Side-chain requirements of a nanobody interface with a PD(D/E)XK endonuclease domain

The site on this target, a PD(D/E)XK endonuclease domain-containing protein from Alphaproteobacteria, posed a problem of mixed chemistry. Aromatic and aliphatic side chains lay among acidic and basic ones, so a binder had to cover nonpolar surface without stranding a charge or facing it with a like one. All structures and binding outcomes described here were computed, and none was tested experimentally.

The target sequence was: MNRNAVISLGLARGFNAFLPVYDDGIDFILHSEAEGLLRKVQLKSRWTIDHKYTGRDIWIAFPIQAEWYLMPHDTMLELARRFGITDTGSWRDRGIYSKPRPSKELIAACAPWQFGPGRCCRGRDGTVRN

The starting nanobody (VHH) sequence was: QVQLQESGGGLVQPGGSLRLSCAASGLTLSDYSVGWFRQAPGKEREFVAMIGKGTSFTDYADSVKGRFTISRDNGKNTVYLQMDSLKPEDTAVYYCAAAKDAGPFGFRASVYDSWGQGTQVTVSS

Co-folded model of the target and the binder:
């Protein structure tokens, strides 16, 4: 269900979606035909960084309070260093950190990466169309 | 009123280099995502490169990856595009643009609110 939600958002923003035959840390690919760009996407149920995604040009799709975000993993790791998250035991010991309730400061830093419906999904008077 | 001004364009031989600058007034560029786009005669404007606000994220069109480098100098309120190994197909008017919130869509011209006037780059033998 979460995969279908993110794919539907991608379609509304002019992407197509492709499922890889072999799962190598990529749940799906978003392709913008108009711009000829690919986004390798890993879906997570919450804000998550994982050493195995580092340096691979992988984007993380994750929700915060019913809002979806699409962010480069390595950008999320940069933020994690800024907020001291990479000093935690879970990161040092396992190379994984997952945040079910991000701080307001972390949410603010993620805000530009919101992956919501495009303007075509708003009504004429500013209401969201269903 | 926001104003973006490109500079550094010119005529250069194939294989040469240029550095474009995008200087801003009326806004603090460190608070914006900044993109470079280009348009050759008879073609649609195309994405070149962008640098995200608040992080070190950069993105490049495949055609320029490895040859072009975007950077910013917040002390000068300026964004640069270093263009190396220039080819005739890089000939175009280059525009800088600024967006408050480009997010995952910084390769799309439609997310940019402010645009410069453009600077001509010509790569010819």
């Amino acid at each position: 269900m979460n995969r279908n939600a993110v794919i539907s958002l991608g379609l509304a923003r002019g992407f197509n979606a492709f499922l890889p035959v072999y799962d190598d840390g990529i749940d799906f690919i978003l392709h913008s035909e108009a711009e000829g760009l690919l986004r390798k996407v890993q879906l997570k149920s919450r804000w998550t960084i994982d050493h195995k995604y580092t340096g691979r040009d992988i984007w993380i799709a994750f929700p915060i309070q019913a809002e979806w975000y699409l962010m480069p993993h390595d950008t999320m790791l940069e933020l994690a260093r800024r907020f001291g998250i990479t000093d935690t035991g879970s990161w040092r010991d396992r190379g994984i950190y997952s945040k079910p309730r991000p701080s307001k400061e972390l949410i603010a830093a993620c805000a530009p990466w919101q992956f919501g419906p495009g303007r075509c999904c708003r009504g004429r008077d500013g209401t969201v169309r269903n | 009123q926001v104003q973006l001004q490109e500079s550094g364009g010119g005529l250069v031989q194939p294989g040469g280099s240029l550095r474009l600058s995008c200087a801003a007034s009326g806004l603090t560029l460190s608070d914006y995502s900044v993109g470079w786009f280009r348009q050759a005669p008879g073609k649609e404007r195309e994405f070149v490169a962008m640098i995200g606000k608040g992080t070190s994220f950069t993105d490049y069109a495949d055609s320029v990856k490895g040859r072009f480098t975007i950077s910013r100098d917040n002390g000068k309120n300026t964004v640069y595009l270093q263009m190396d190994s220039l080819k005739p197909e890089d000939t175009a008017v280059y525009y800088c643009a600024a967006a408050k919130d480009a997010g995952p869509f910084g390769f799309r011209a439609s997310v940019y609110d402010s645009w410069g006037q453009g600077t001509q780059v010509t790569v010819s033998s």

Residues are numbered sequentially along each chain, without an antibody numbering scheme. The starting design engaged the target through CDR2 (positions 54 to 59) and CDR3 (101 to 108). It served as the first lead, and each variant was made from the current lead. All mutations are in the binder.

1. In T55->V + F107->R, the original CDR2 threonine had rested on target T75, and the CDR3 phenylalanine on target F15, E35 and L37. Predicted binding improved, and this variant became the lead. V55 added contact with target E78, plausibly presenting a better nonpolar face to that helix. R107 hydrogen-bonded to the backbone of target E35 and G36, but gave up F15 and approached the like-charged R39. Neither mutation could be credited separately.

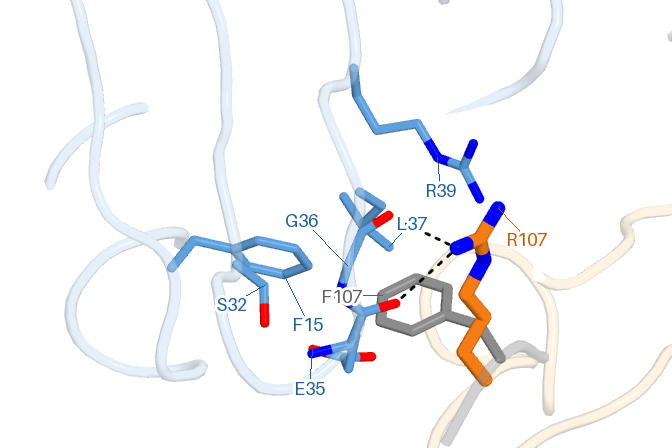
F107->R near target F15, E35, G36, L37 and R39, with the old side chain gray, the new one orange and target residues blue. The close-ups each come from a single predicted structure, whose polar contacts are dashed; the text follows the consensus of the predictions, so the two can differ.

2. G103->K replaced a CDR3 glycine whose backbone had hydrogen-bonded to that of target P112. Against the current lead, the variant lost heavily on predicted affinity. No reliable binding mode emerged. Glycine lets a loop approach closely and turn tightly, and a long side chain probably interfered with one or both.

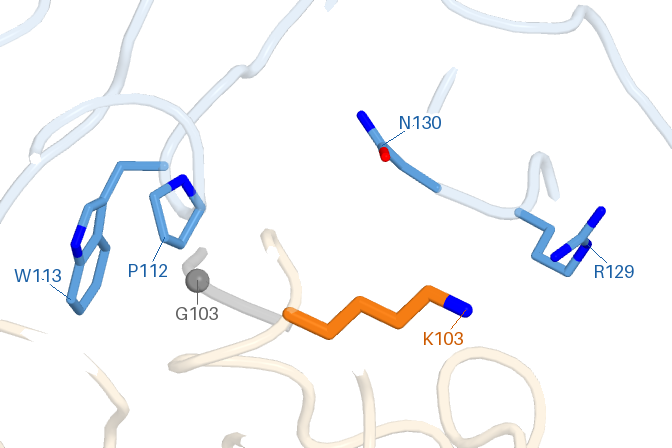
G103->K, laid onto the earlier design's pose, near target P112 and W113.

3. F57->W + F105->Q altered two aromatic residues, the first having lain against target W59, P72 and W113, the second against target R13, F15 and F115. The variant was expected to bind far less tightly than the lead, and the complex could not be modelled with confidence. Tryptophan may have been too large, or glutamine too polar for its aromatic neighbors.

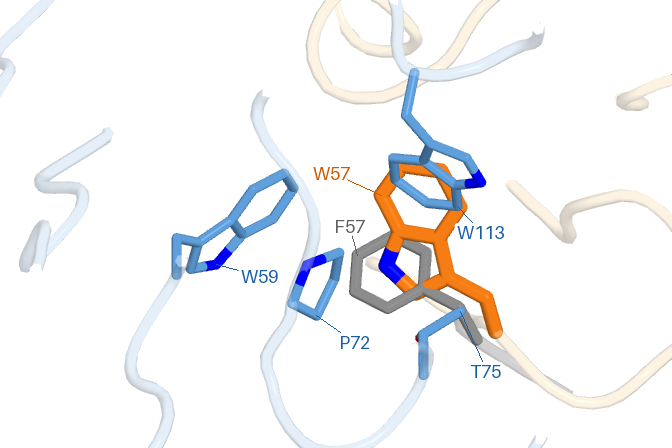
F57->W, laid onto the earlier design's pose, beside target W59, P72, T75 and W113.

4. G54->L + F57->Y + D101->E changed a glycine bonded through its backbone to target R82, the ring contacting target W59, P72 and W113, and an aspartate that grazed target A111 and P112. Computed binding worsened. Yet L54 kept the R82 bond and reached target A109, Y57 retained the ring's partners, and E101 met P112 and formed a backbone hydrogen bond with target R119. These contacts did not explain the loss.

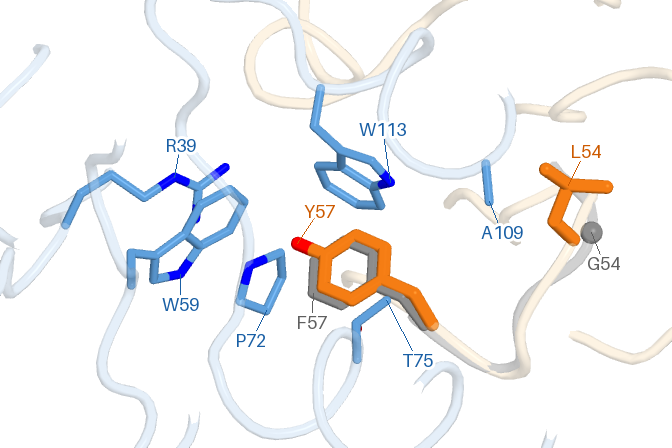
F57->Y and G54->L, with target W59, P72, T75, A109 and W113.

5. Before S56->D + R108->K, the serine had hydrogen-bonded to target E78 through side chain and backbone. The arginine had bonded to the backbone of target R13, touched F15 and formed a salt bridge with E35. The variant fell far behind the lead in predicted affinity, with no dependable placement on the target. Aspartate would probably repel E78, while lysine keeps arginine's charge but lacks its broad hydrogen-bonding group.

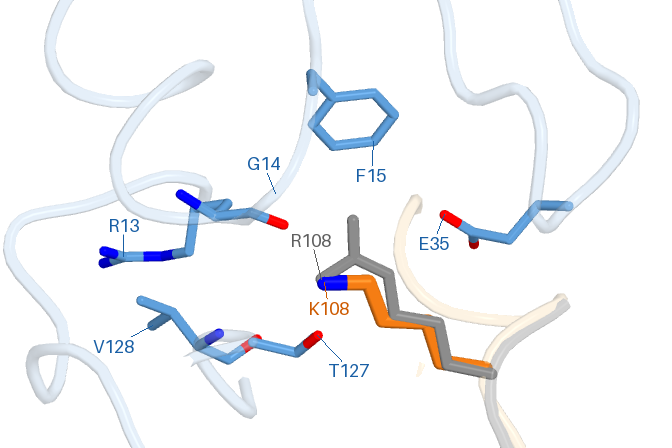
R108->K, laid onto the earlier design's pose, near target R13, F15 and E35.

6. R108->L + S110->D removed the same arginine, the partner of target R13, F15 and E35, and replaced a serine with no persistent contact. Binding was expected to be weaker than the lead's. L108 merely leaned on E35, and D110 touched target R122. The lost salt bridge and backbone bond were the likeliest cost, although the complex still formed in the model without them.

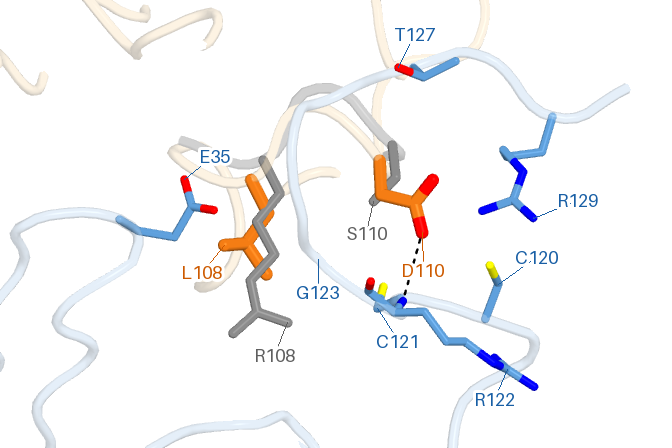
R108->L and S110->D, with target E35, C121 and R122.

7. F57->N + P104->L + R107->N replaced the ring on target W59, P72 and W113, a proline seated on target L70, W113 and F115, and the arginine beside target E35, G36 and L37. Predicted binding worsened sharply, and the binder's position became uncertain. A small amide could hardly cover the surface that F57 had, though either of the other mutations might also have contributed.

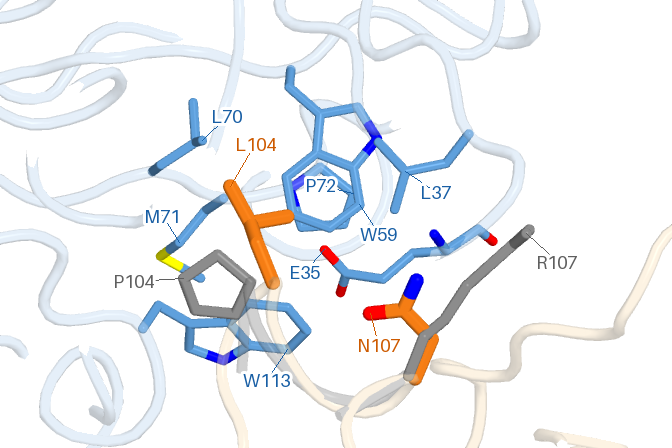
P104->L and R107->N, laid onto the earlier design's pose, with target E35, L37, L70 and W113.

8. In K100->R + D101->T + F105->P, the original lysine had no stable partner, the aspartate had only brushed target A111 and P112, and the phenylalanine had engaged target R13, F15 and F115. The variant lost to the lead by a wide margin on computed affinity and gave no credible complex. Suspicion fell mainly on proline, which removed the ring and would constrain the CDR3 backbone.

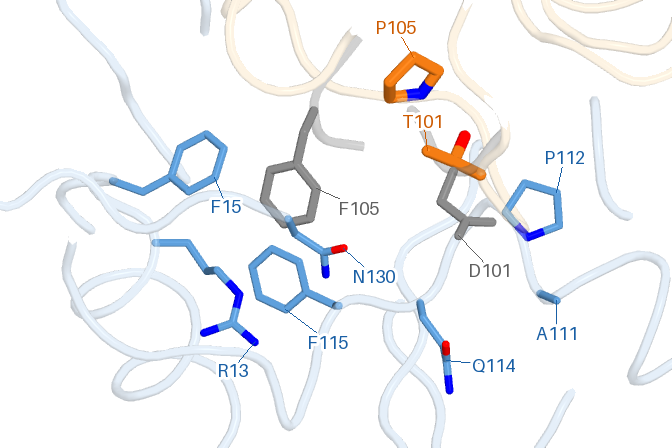
F105->P and D101->T, laid onto the earlier design's pose, with target R13, F15, P112 and F115.

9. S56->D + R108->V again altered the serine bonded to target E78 and the arginine paired with target R13 and E35. The variant was predicted to bind much less tightly than the lead, and no trustworthy arrangement was found. Valine could not reproduce arginine's polar contacts. However, the milder loss in variant 6, which also lacked R108, suggested that an acid facing E78 added to the damage.

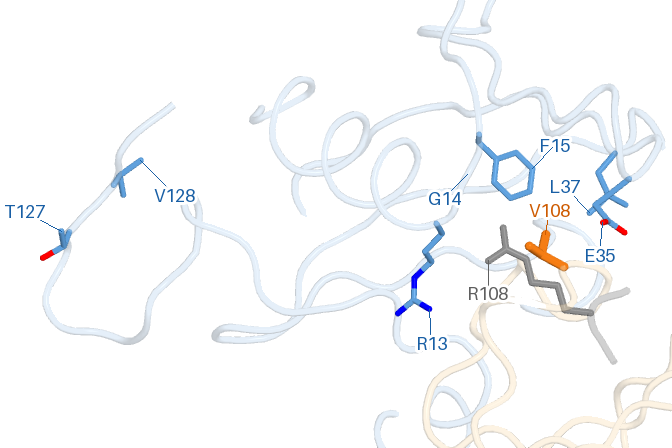
R108->V, with target R13, F15, E35 and L37.

10. D31->N + G52->E + R107->F changed a CDR1 and a CDR2 residue, both without lasting contacts, and reverted the arginine that had bonded to the backbone of target E35 and G36 near R39. Modelled binding improved, and all three mutations were carried forward. N31 remained uninvolved, E52 lay against target W113, and F107 contacted target F15, S32, E35 and L37, although G103 lost its bond to P112. Restored aromatic packing, relief of repulsion from R39 and added cover of W113 could each have helped.

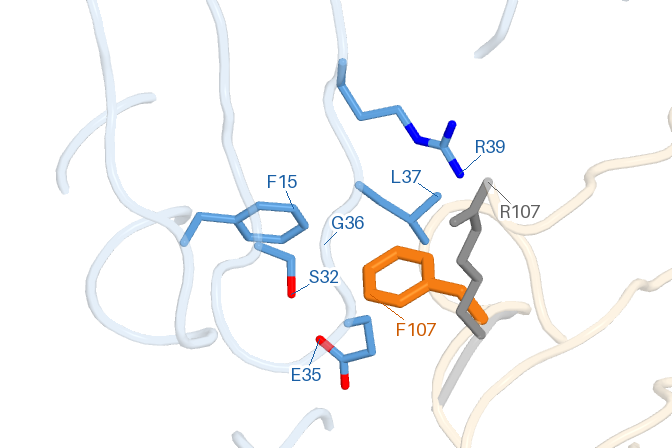
R107->F among target F15, S32, E35, L37 and R39.

11. G54->E + S56->N + R108->I replaced the residues that had hydrogen-bonded to target R82, E78 and R13, respectively, the last also pairing with E35. Against the current lead, predicted affinity dropped steeply, and the interface could not be reliably defined. Disturbing the polar attachments of both loops at once was the probable cause.

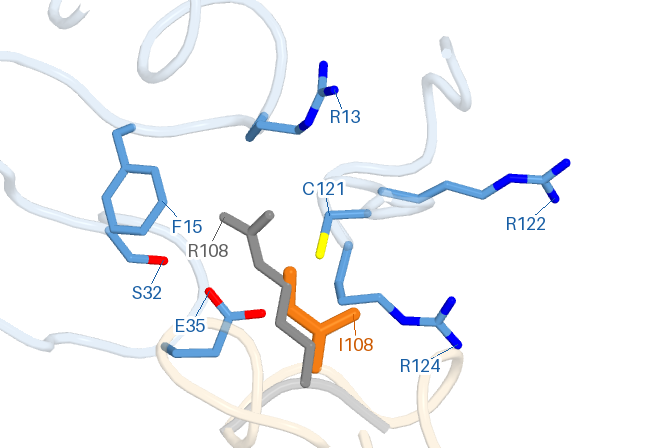
R108->I, laid onto the earlier design's pose, near target R13, F15 and E35.

12. G103->T substituted the glycine that, in this lead, only skimmed target P112 and W113. The variant was expected to bind less tightly. T103 bonded to the P112 backbone and touched W113, but binder E52, D101 and P104 lost their packing against target W113, P112 and L70, respectively. Together with the lysine result, this suggested that a side chain here displaced its neighbors, at a cost exceeding its own contribution.

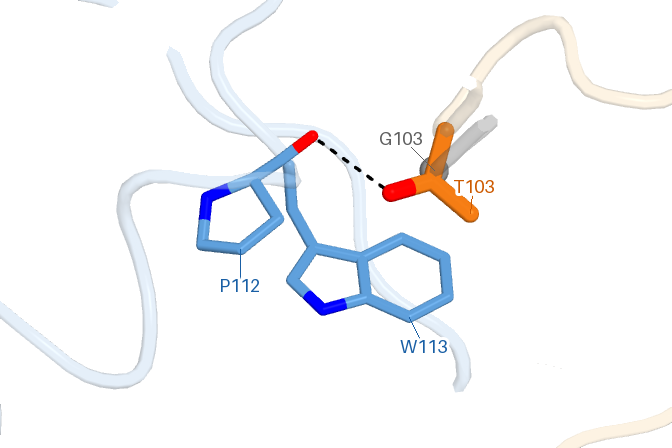
G103->T beside target P112 and W113.

13. V55->I + S56->I enlarged a valine then contacting target T75, E78 and L79, and removed the hydroxyl bonded to E78. Computed binding worsened. I55 kept the same partners, whereas I56 lost all hydrogen bonding to E78 and made only glancing contact with T75. The loss therefore seemed more likely to arise at position 56.

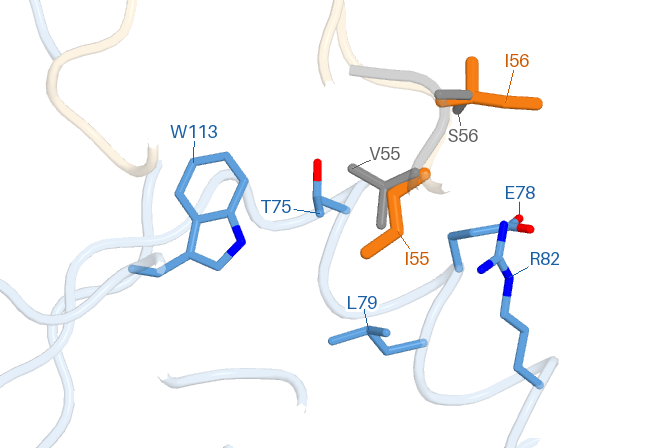
V55->I and S56->I, with target T75, E78, L79 and R82.

14. P104->V replaced the proline lying on target L70, W113 and F115. The variant surpassed the lead on predicted affinity and took its place. V104 retained these partners and gained a backbone-to-backbone hydrogen bond with target P112. Binder F105 also reached target R119, while D101 ceased to pack on P112 and F107 on S32. Unlike proline, valine has a backbone NH to donate, which probably allowed the new bond while preserving a compact nonpolar fit.

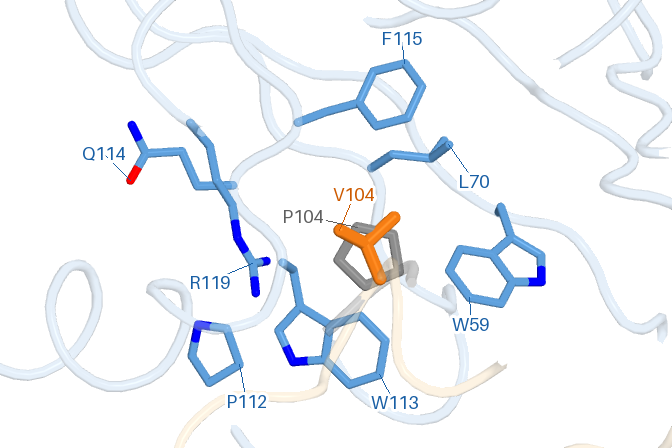
P104->V, with target L70, P112, W113 and F115.

15. S56->K exchanged the serine whose side chain and backbone had both bonded to target E78. The variant was expected to bind about as tightly as the lead, so serine was retained. K56 preserved the backbone bond and lay along E78 without forming a salt bridge, while binder V55 lost contact with target L79. The hydroxyl thus appeared replaceable, perhaps because the backbone bond survived and lysine's charge suited its acidic neighbor.

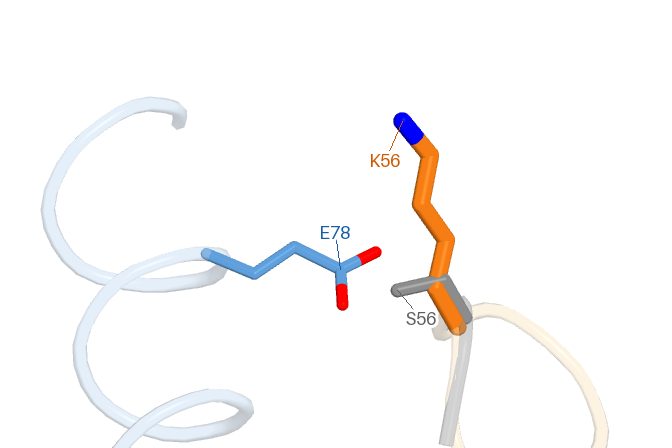
S56->K beside target E78.

16. V55->D + D101->N replaced the valine on target T75, E78 and L79, and an aspartate that by then formed a salt bridge with target R119. Predicted binding worsened. D55 found no steady partner, and N101 only grazed target P112. Binder G54 lost its bond to R82, and S56 traded its bonds to E78 for a backbone bond with T75. An acid near E78 probably pushed CDR2 out of position, but the lost salt bridge may also have mattered.

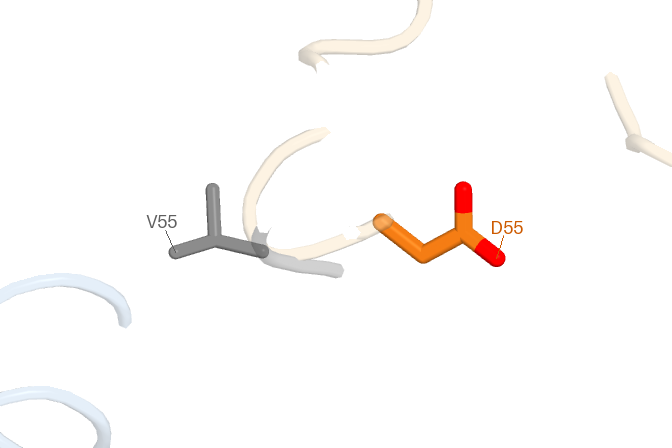
V55->D, with the old binder laid onto the new pose and no target residue close enough to be drawn.

The best design was variant 14, which differed from the start by D31->N + G52->E + T55->V + P104->V. Its modelled interface was confident, and its predicted binding was far better than that of the starting nanobody.

Its sequence was: QVQLQESGGGLVQPGGSLRLSCAASGLTLSNYSVGWFRQAPGKEREFVAMIEKGVSFTDYADSVKGRFTISRDNGKNTVYLQMDSLKPEDTAVYYCAAAKDAGVFGFRASVYDSWGQGTQVTVSS

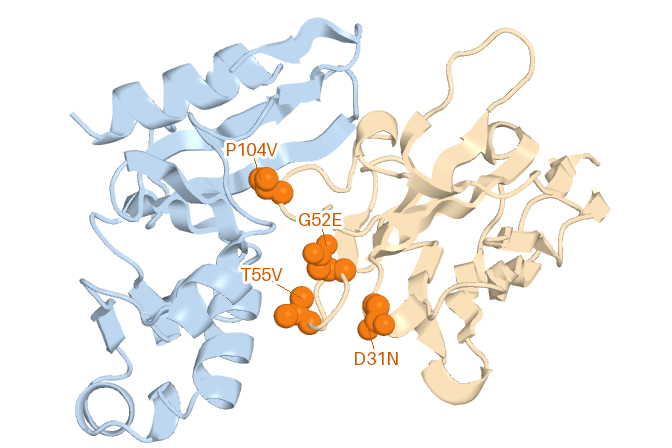
The final complex, with the target pale blue, the binder pale orange and side chains that differ from the start as orange spheres.

The predictions favored a nonpolar center surrounded by matched polar contacts. In CDR3, they favored glycine at binder position 103 and valine at 104, which covered target L70, W113 and F115 while bonding to the P112 backbone; these were the preferences that single mutations isolated. Evidence from combined mutations supported phenylalanine at 57 against target W59, P72 and W113, at 105 against R13 and F115, and at 107 against F15 and L37. It also supported arginine at 108 for target E35 and the R13 backbone.

Along the target helix bearing T75, E78, L79 and R82, the favored arrangement was binder G54, a small hydrophobic residue at 55, and serine or lysine at 56, with the backbone bonds intact. Binder E52 lay on target W113, and the acidic D59, D101 and framework E44 paired with target R39, R119 and R124, respectively, although their individual value was not established. The predictions argued against adding a side chain at 103 and, less separably, against acids at 55 or 56, loss of the rings at 57 or 105, and replacement of R108.